Client: Which surface does this minibinder cover? Its target is a cytochrome b5 heme-binding domain-containing protein from Basidiomycota.

Target: MNAVPPEPIAPPKDDPYTLERLKDFNGADPTKPVYVSIKGTVFDVSAKRDTYGPGGSYALLAGKDASVALGKSSLKLEDAIADYSQLGPSEMQTLDQWHGFFTKKYSIVGRVVDMPESVRSN

Starting binder: PFDYLEFLELLESAKRKAIRARAASGGSSGDEDEKIAFLDLQIEEVRESMEEEEEEEERRRRRRRRQ

Consultant: Its two helices lie across the target's aromatic Y58, W98 and F101, the loop from S73 to K76, and lysines K104 and K105. All structures and binding effects here are computed, and only experiments could confirm them.

Client: Taking that binder as the template, what does E45L do? E45 hydrogen-bonds to target Y58 and touches F101.

Consultant: Predicted affinity falls. Leucine meets target W98 and F101, but that apparently does not repay the lost hydrogen bond. Target K105 also trades a hydrogen bond with binder S49 for a salt bridge with E52.

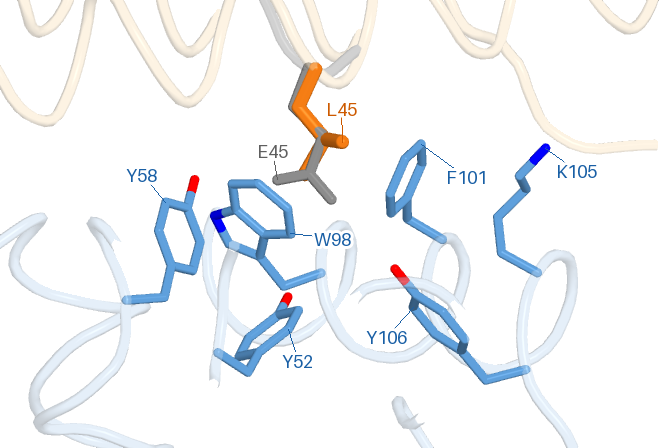
E45L near target Y58, W98 and F101, with the old side chain gray, the new one orange and target residues blue. In every panel, a dashed line is a polar contact in that particular model; a bond that most other predictions lack is treated as absent in the text.

Client: And F7K with F38L? F7 rests against target Q97, W98 and F101, and F38 against Y58, S73, S74 and L75.

Consultant: The variant ranks far worse and cannot be placed reliably. Losing aromatic packing is the likely cause, though either mutation could be responsible.

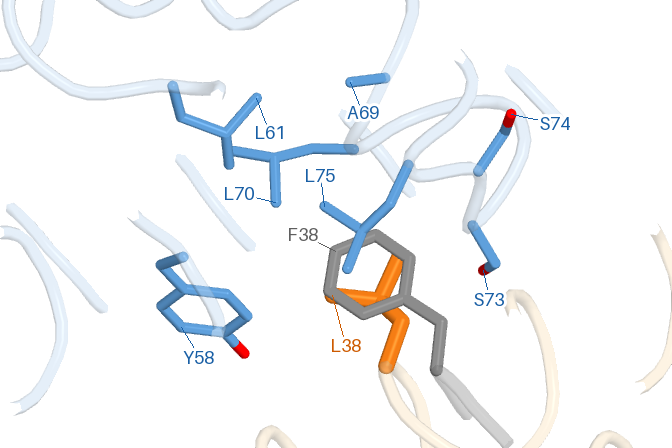
F38L beside target Y58, S73, S74 and L75.

Client: What about Y4F, where tyrosine touches target F101 and K104?

Consultant: Predicted affinity holds steady. Phenylalanine keeps those contacts, so the hydroxyl seems dispensable. The template changes only for an improvement, so Y4 stays.

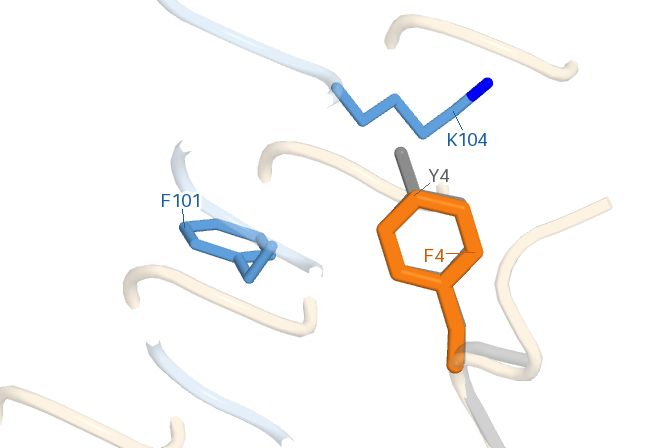
Y4F beside target F101 and K104.

Client: Binder F2, in a loop, lies on target G100 and F101. How does F2M fare?

Consultant: It ranks about the same. Methionine, also hydrophobic, covers those residues, although binder Y4 loses touch with target K104.

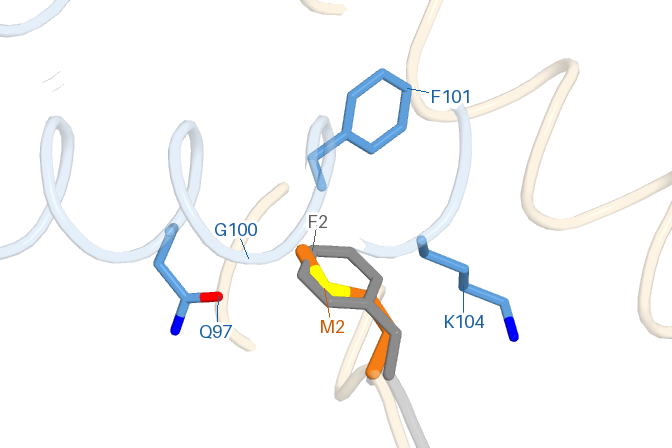
F2M near target G100 and F101.

Client: What of Q42D with E53N, on the second helix? Q42 hydrogen-bonds to target S73 and touches W98, while E53 forms a salt bridge with target K104.

Consultant: This is expected to be a stronger binder, and it becomes the template. D42 hydrogen-bonds to target Y58 and still touches W98, while N53 only grazes K104. Binder E45 leaves target F101 and pairs with K48, and binder E52 pairs with target K105. The rearranged polar network may explain the gain, but neither mutation can be credited alone.

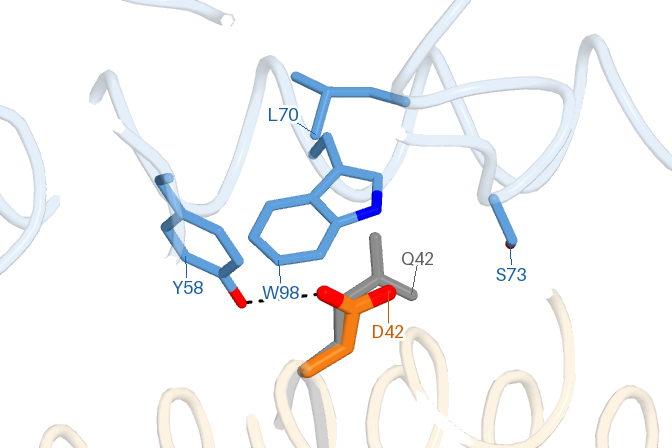
Q42D among target Y58, S73 and W98.

Client: Binder D31 forms a salt bridge with target K76. Does D31E matter?

Consultant: The ranking hardly moves. Glutamate keeps the bridge, suggesting that either length of acid serves.

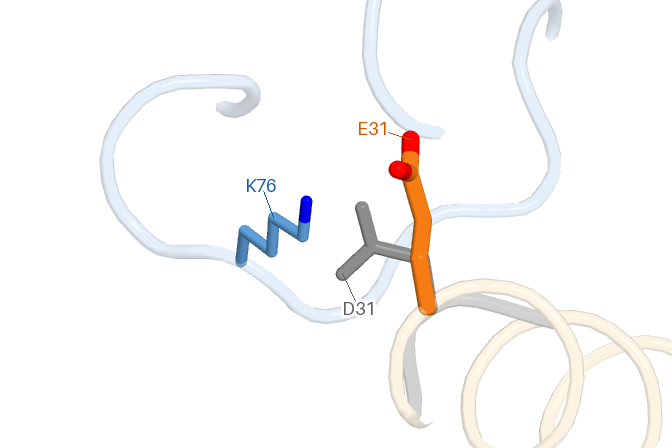
D31E beside target K76.

Client: And V46Y with E52V? V46 sits against target W98 and F101, and E52 has that bridge to K105.

Consultant: Predicted affinity falls sharply, and no dependable binding arrangement emerges. Tyrosine may crowd the target's rings, and valine cannot form a salt bridge; either could contribute.

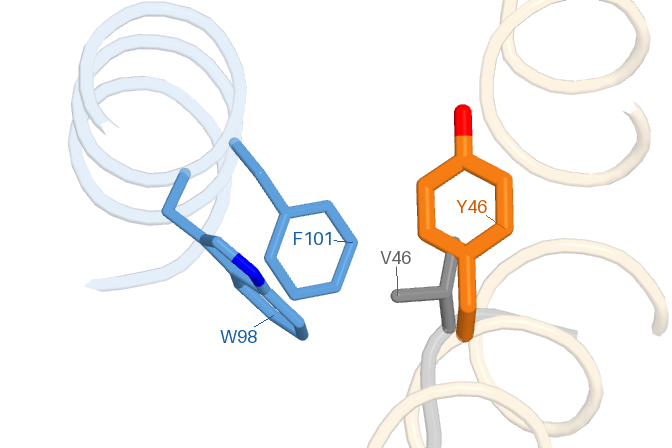
V46Y beside target W98 and F101.

Client: What does A14N do? A14, on the first helix, has no consistent target contact.

Consultant: Predicted affinity rises, so N14 joins D42 and N53 in the template. Asparagine hydrogen-bonds to target T94, probably adding an anchor that alanine cannot supply.

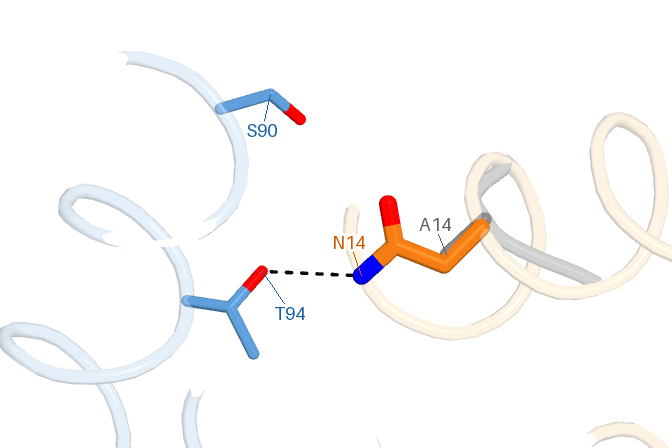
A14N near target S90 and T94.

Client: Binder E6 just brushes target Q97. What about E6A?

Consultant: It is expected to make little difference. Alanine has no lasting contact, and glutamate apparently contributes little.

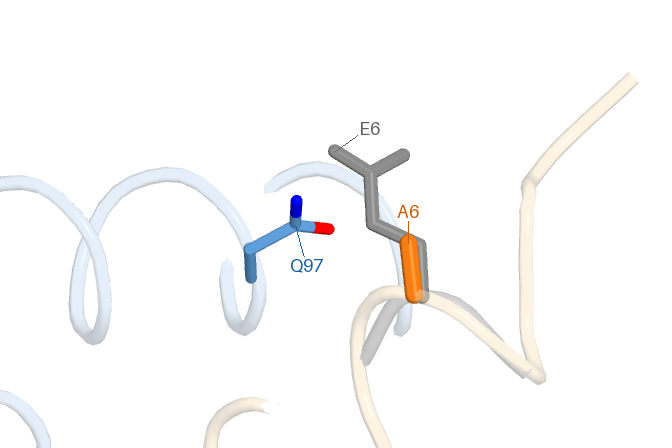
E6A near target Q97.

Client: Suppose E6L, beside target Q97, accompanies V46Y, against W98 and F101?

Consultant: That is expected to hurt badly, and the binder's placement becomes uncertain. Suspicion falls on V46Y, shared with the earlier pair, although it is never tested alone.

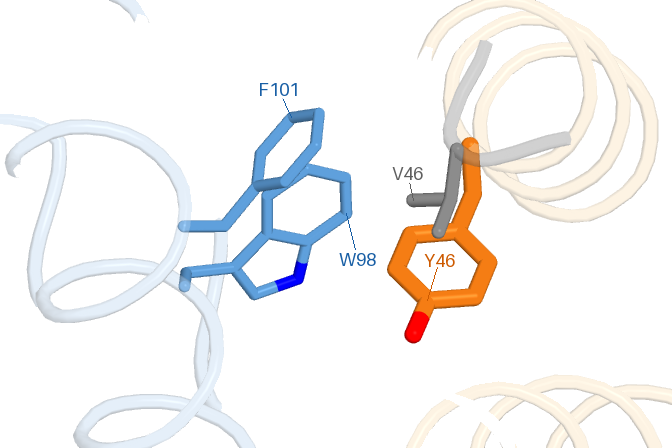
V46Y with target W98 and F101.

Client: How about F7E alone, replacing the ring against target Q97, W98 and F101?

Consultant: This is expected to be a much weaker binder, with no trustworthy pose. A charge probably sits poorly on the aromatic surface that phenylalanine covers.

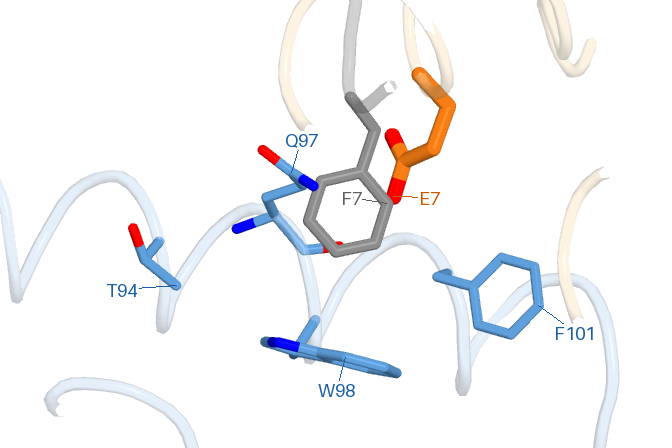
F7E near target Q97, W98 and F101.

Client: What does E45L do on this template, where E45 pairs with target K48 and touches Y58?

Consultant: It ranks about level. Leucine contacts target Y58, W98 and F101, binder L41 gains a backbone hydrogen bond to Y58, and binder E52 pairs with K48. These may offset the lost bridge. The same mutation ranks worse on the starting binder, so context matters.

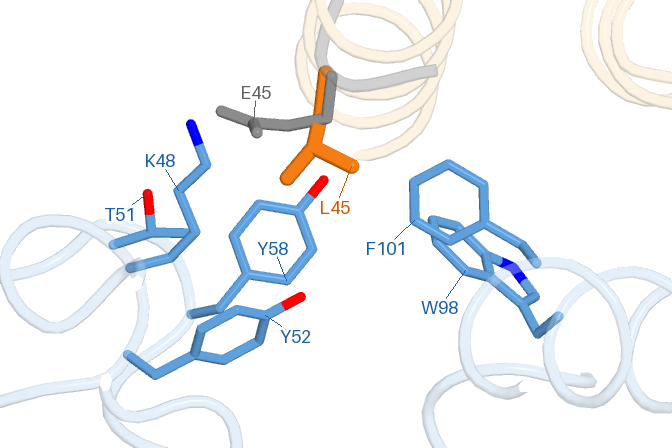
E45L among target K48, Y58, W98 and F101.

Client: Binder L39 leans on target S73. What happens with L39E?

Consultant: Predicted affinity drops steeply, leaving no reliable pose. Burying a charge against the target's loop may be costly, though that modest contact hardly explains so large an effect.

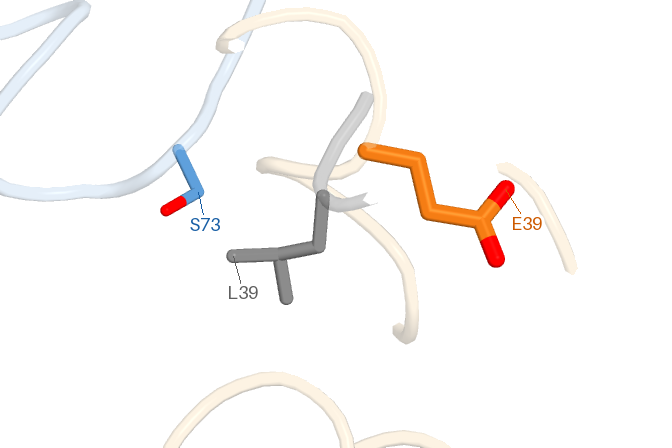
L39E near target S73, with the variant laid onto the template's pose.

Client: And L11G? L11 only skims target W98.

Consultant: It ranks far worse, without a convincing placement. Direct contact explains little; glycine may destabilize the first helix or remove packing within the binder.

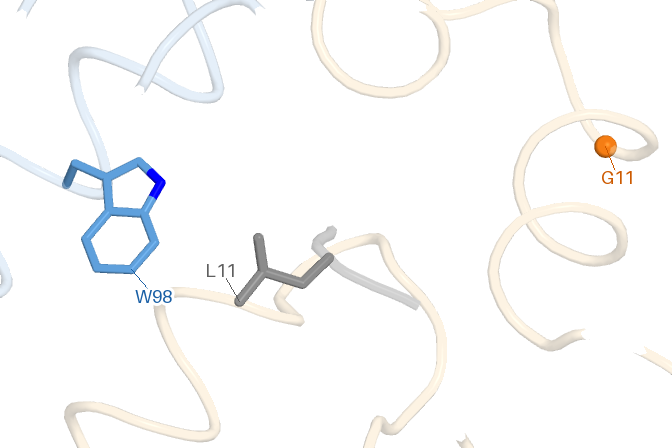
L11G near target W98, with the variant laid onto the template's pose.

Client: What about L10F with E56M? L10 contacts target Q93, T94 and Q97, while E56 scarcely reaches target P6.

Consultant: The pair is expected to hurt. F10 keeps Q93 and T94 but loses Q97, and M56 makes no stable contact. The ring may fit less well than leucine, but the two effects cannot be separated.

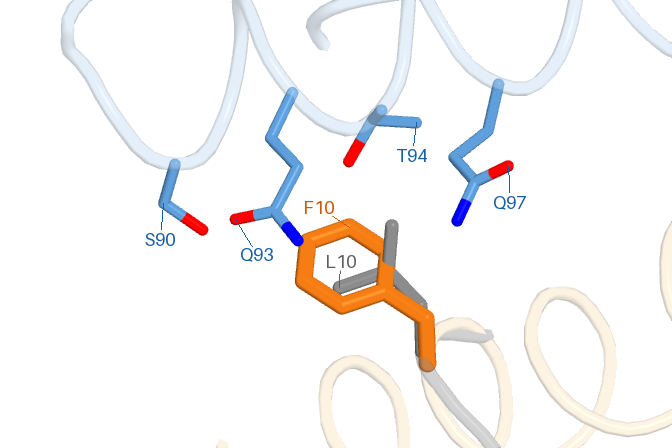
L10F beside target Q93, T94 and Q97.

Client: Binder F2 now covers target Q97, G100, F101 and K104. How does F2Q do?

Consultant: Predicted affinity falls a long way. Glutamine makes no steady contact, and binder S49 stops packing against target K105. New salt bridges, from binder D3 to target K104 and binder E45 to K105, apparently cannot replace the hydrophobic cover.

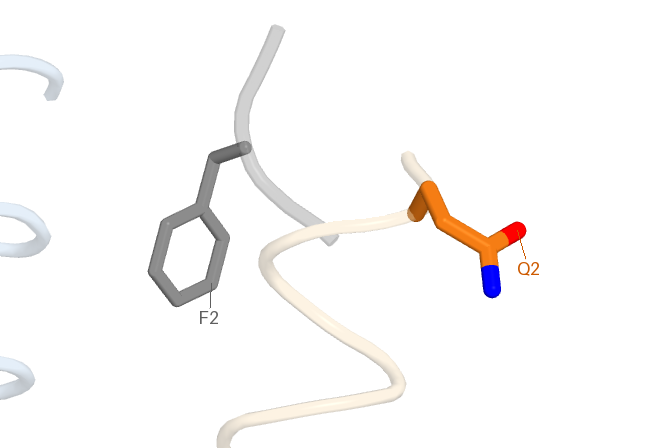
F2Q, with the old binder laid onto the new pose.

Client: And E6K with E45M? E6 grazes target Q97, while E45 engages target K48 and Y58.

Consultant: The ranking is essentially unchanged. Lysine still only grazes Q97, and methionine lies against target Y58, W98 and F101, plausibly trading a salt bridge for comparable packing.

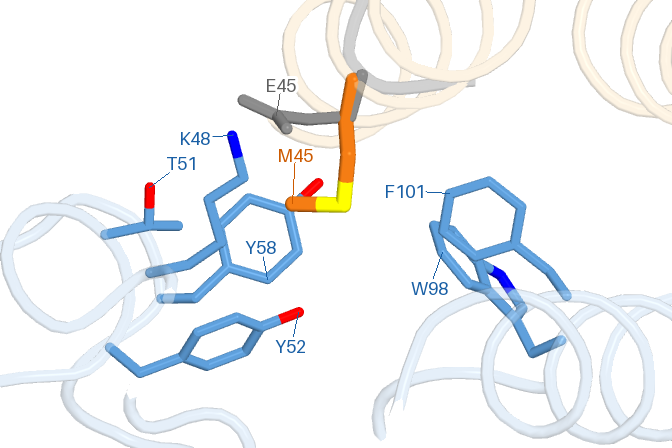
E45M among target K48, Y58, W98 and F101.

Client: What of F2Y with F7A? Both rings touch target Q97 and F101, with F2 also on G100 and K104, and F7 on W98.

Consultant: A much weaker binder is predicted. Y2 keeps its neighbors and hydrogen-bonds to Q97, but A7 retains only Q97, while binder L11 settles against W98. Losing the F7 ring is the likelier cause, consistent with F7E, though this pair does not isolate it.

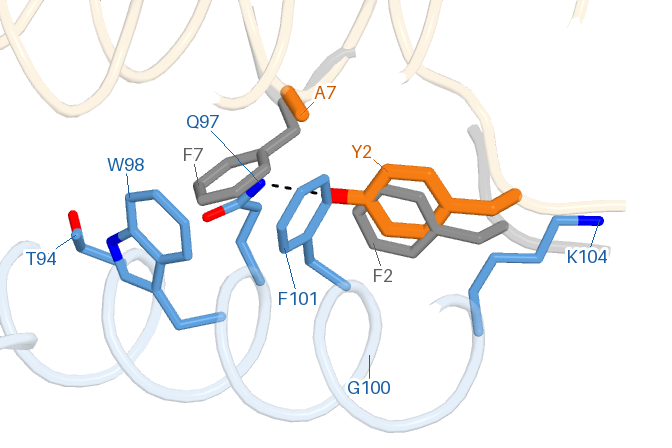
F2Y and F7A near target Q97, W98, G100, F101 and K104.

Client: How does F2M fare on this template, with F2 against target Q97, G100, F101 and K104?

Consultant: It ranks worse. Methionine misses Q97, and binder S49 loses its packing against target K105. F2 lacks the Q97 contact in the starting binder, which may be why the same mutation is neutral there.

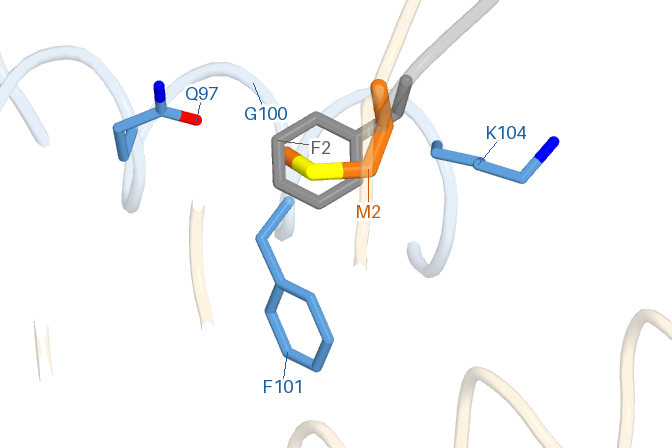
F2M near target Q97, G100, F101 and K104.

Client: Which design comes out best overall?

Consultant: The template carrying A14N, Q42D and E53N, which ranks better than the start and has a confidently predicted interface.

Its sequence is: PFDYLEFLELLESNKRKAIRARAASGGSSGDEDEKIAFLDLDIEEVRESMEENEEEEERRRRRRRRQ

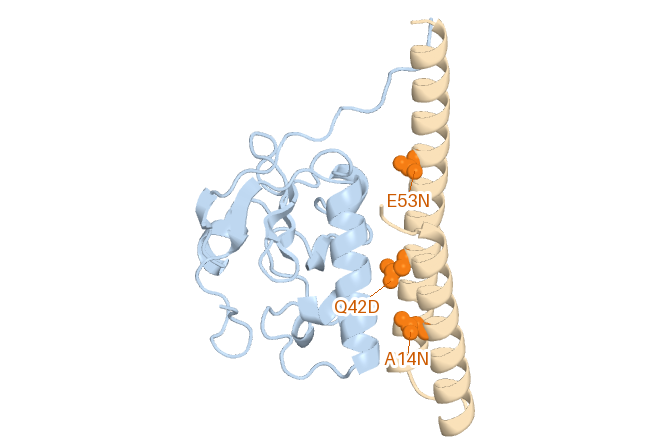
The final complex, with the target pale blue, the binder pale orange, and A14N, Q42D and E53N as orange spheres.

Client: So what does this target want from a binder?

Consultant: The predictions favor hydrophobic cover around target W98 and F101, with phenylalanine at binder positions 2 and 7 and probably a compact residue such as valine at 46. Binder L10 lies along the same target helix, while F38 and L39 cover the loop at target S73.

Around that core they favor polar partners: binder N14 for target T94, D42 (tested only with N53) for target Y58, and acids at 31 and 52 facing target K76 and K105. Binder position 6 appears tolerant, 4 accepts either tyrosine or phenylalanine, and 45 accepts leucine or methionine in the final template. They argue against charge at 7 or 39, glutamine at 2, glycine at 11 and, less certainly, a bulky ring at 46.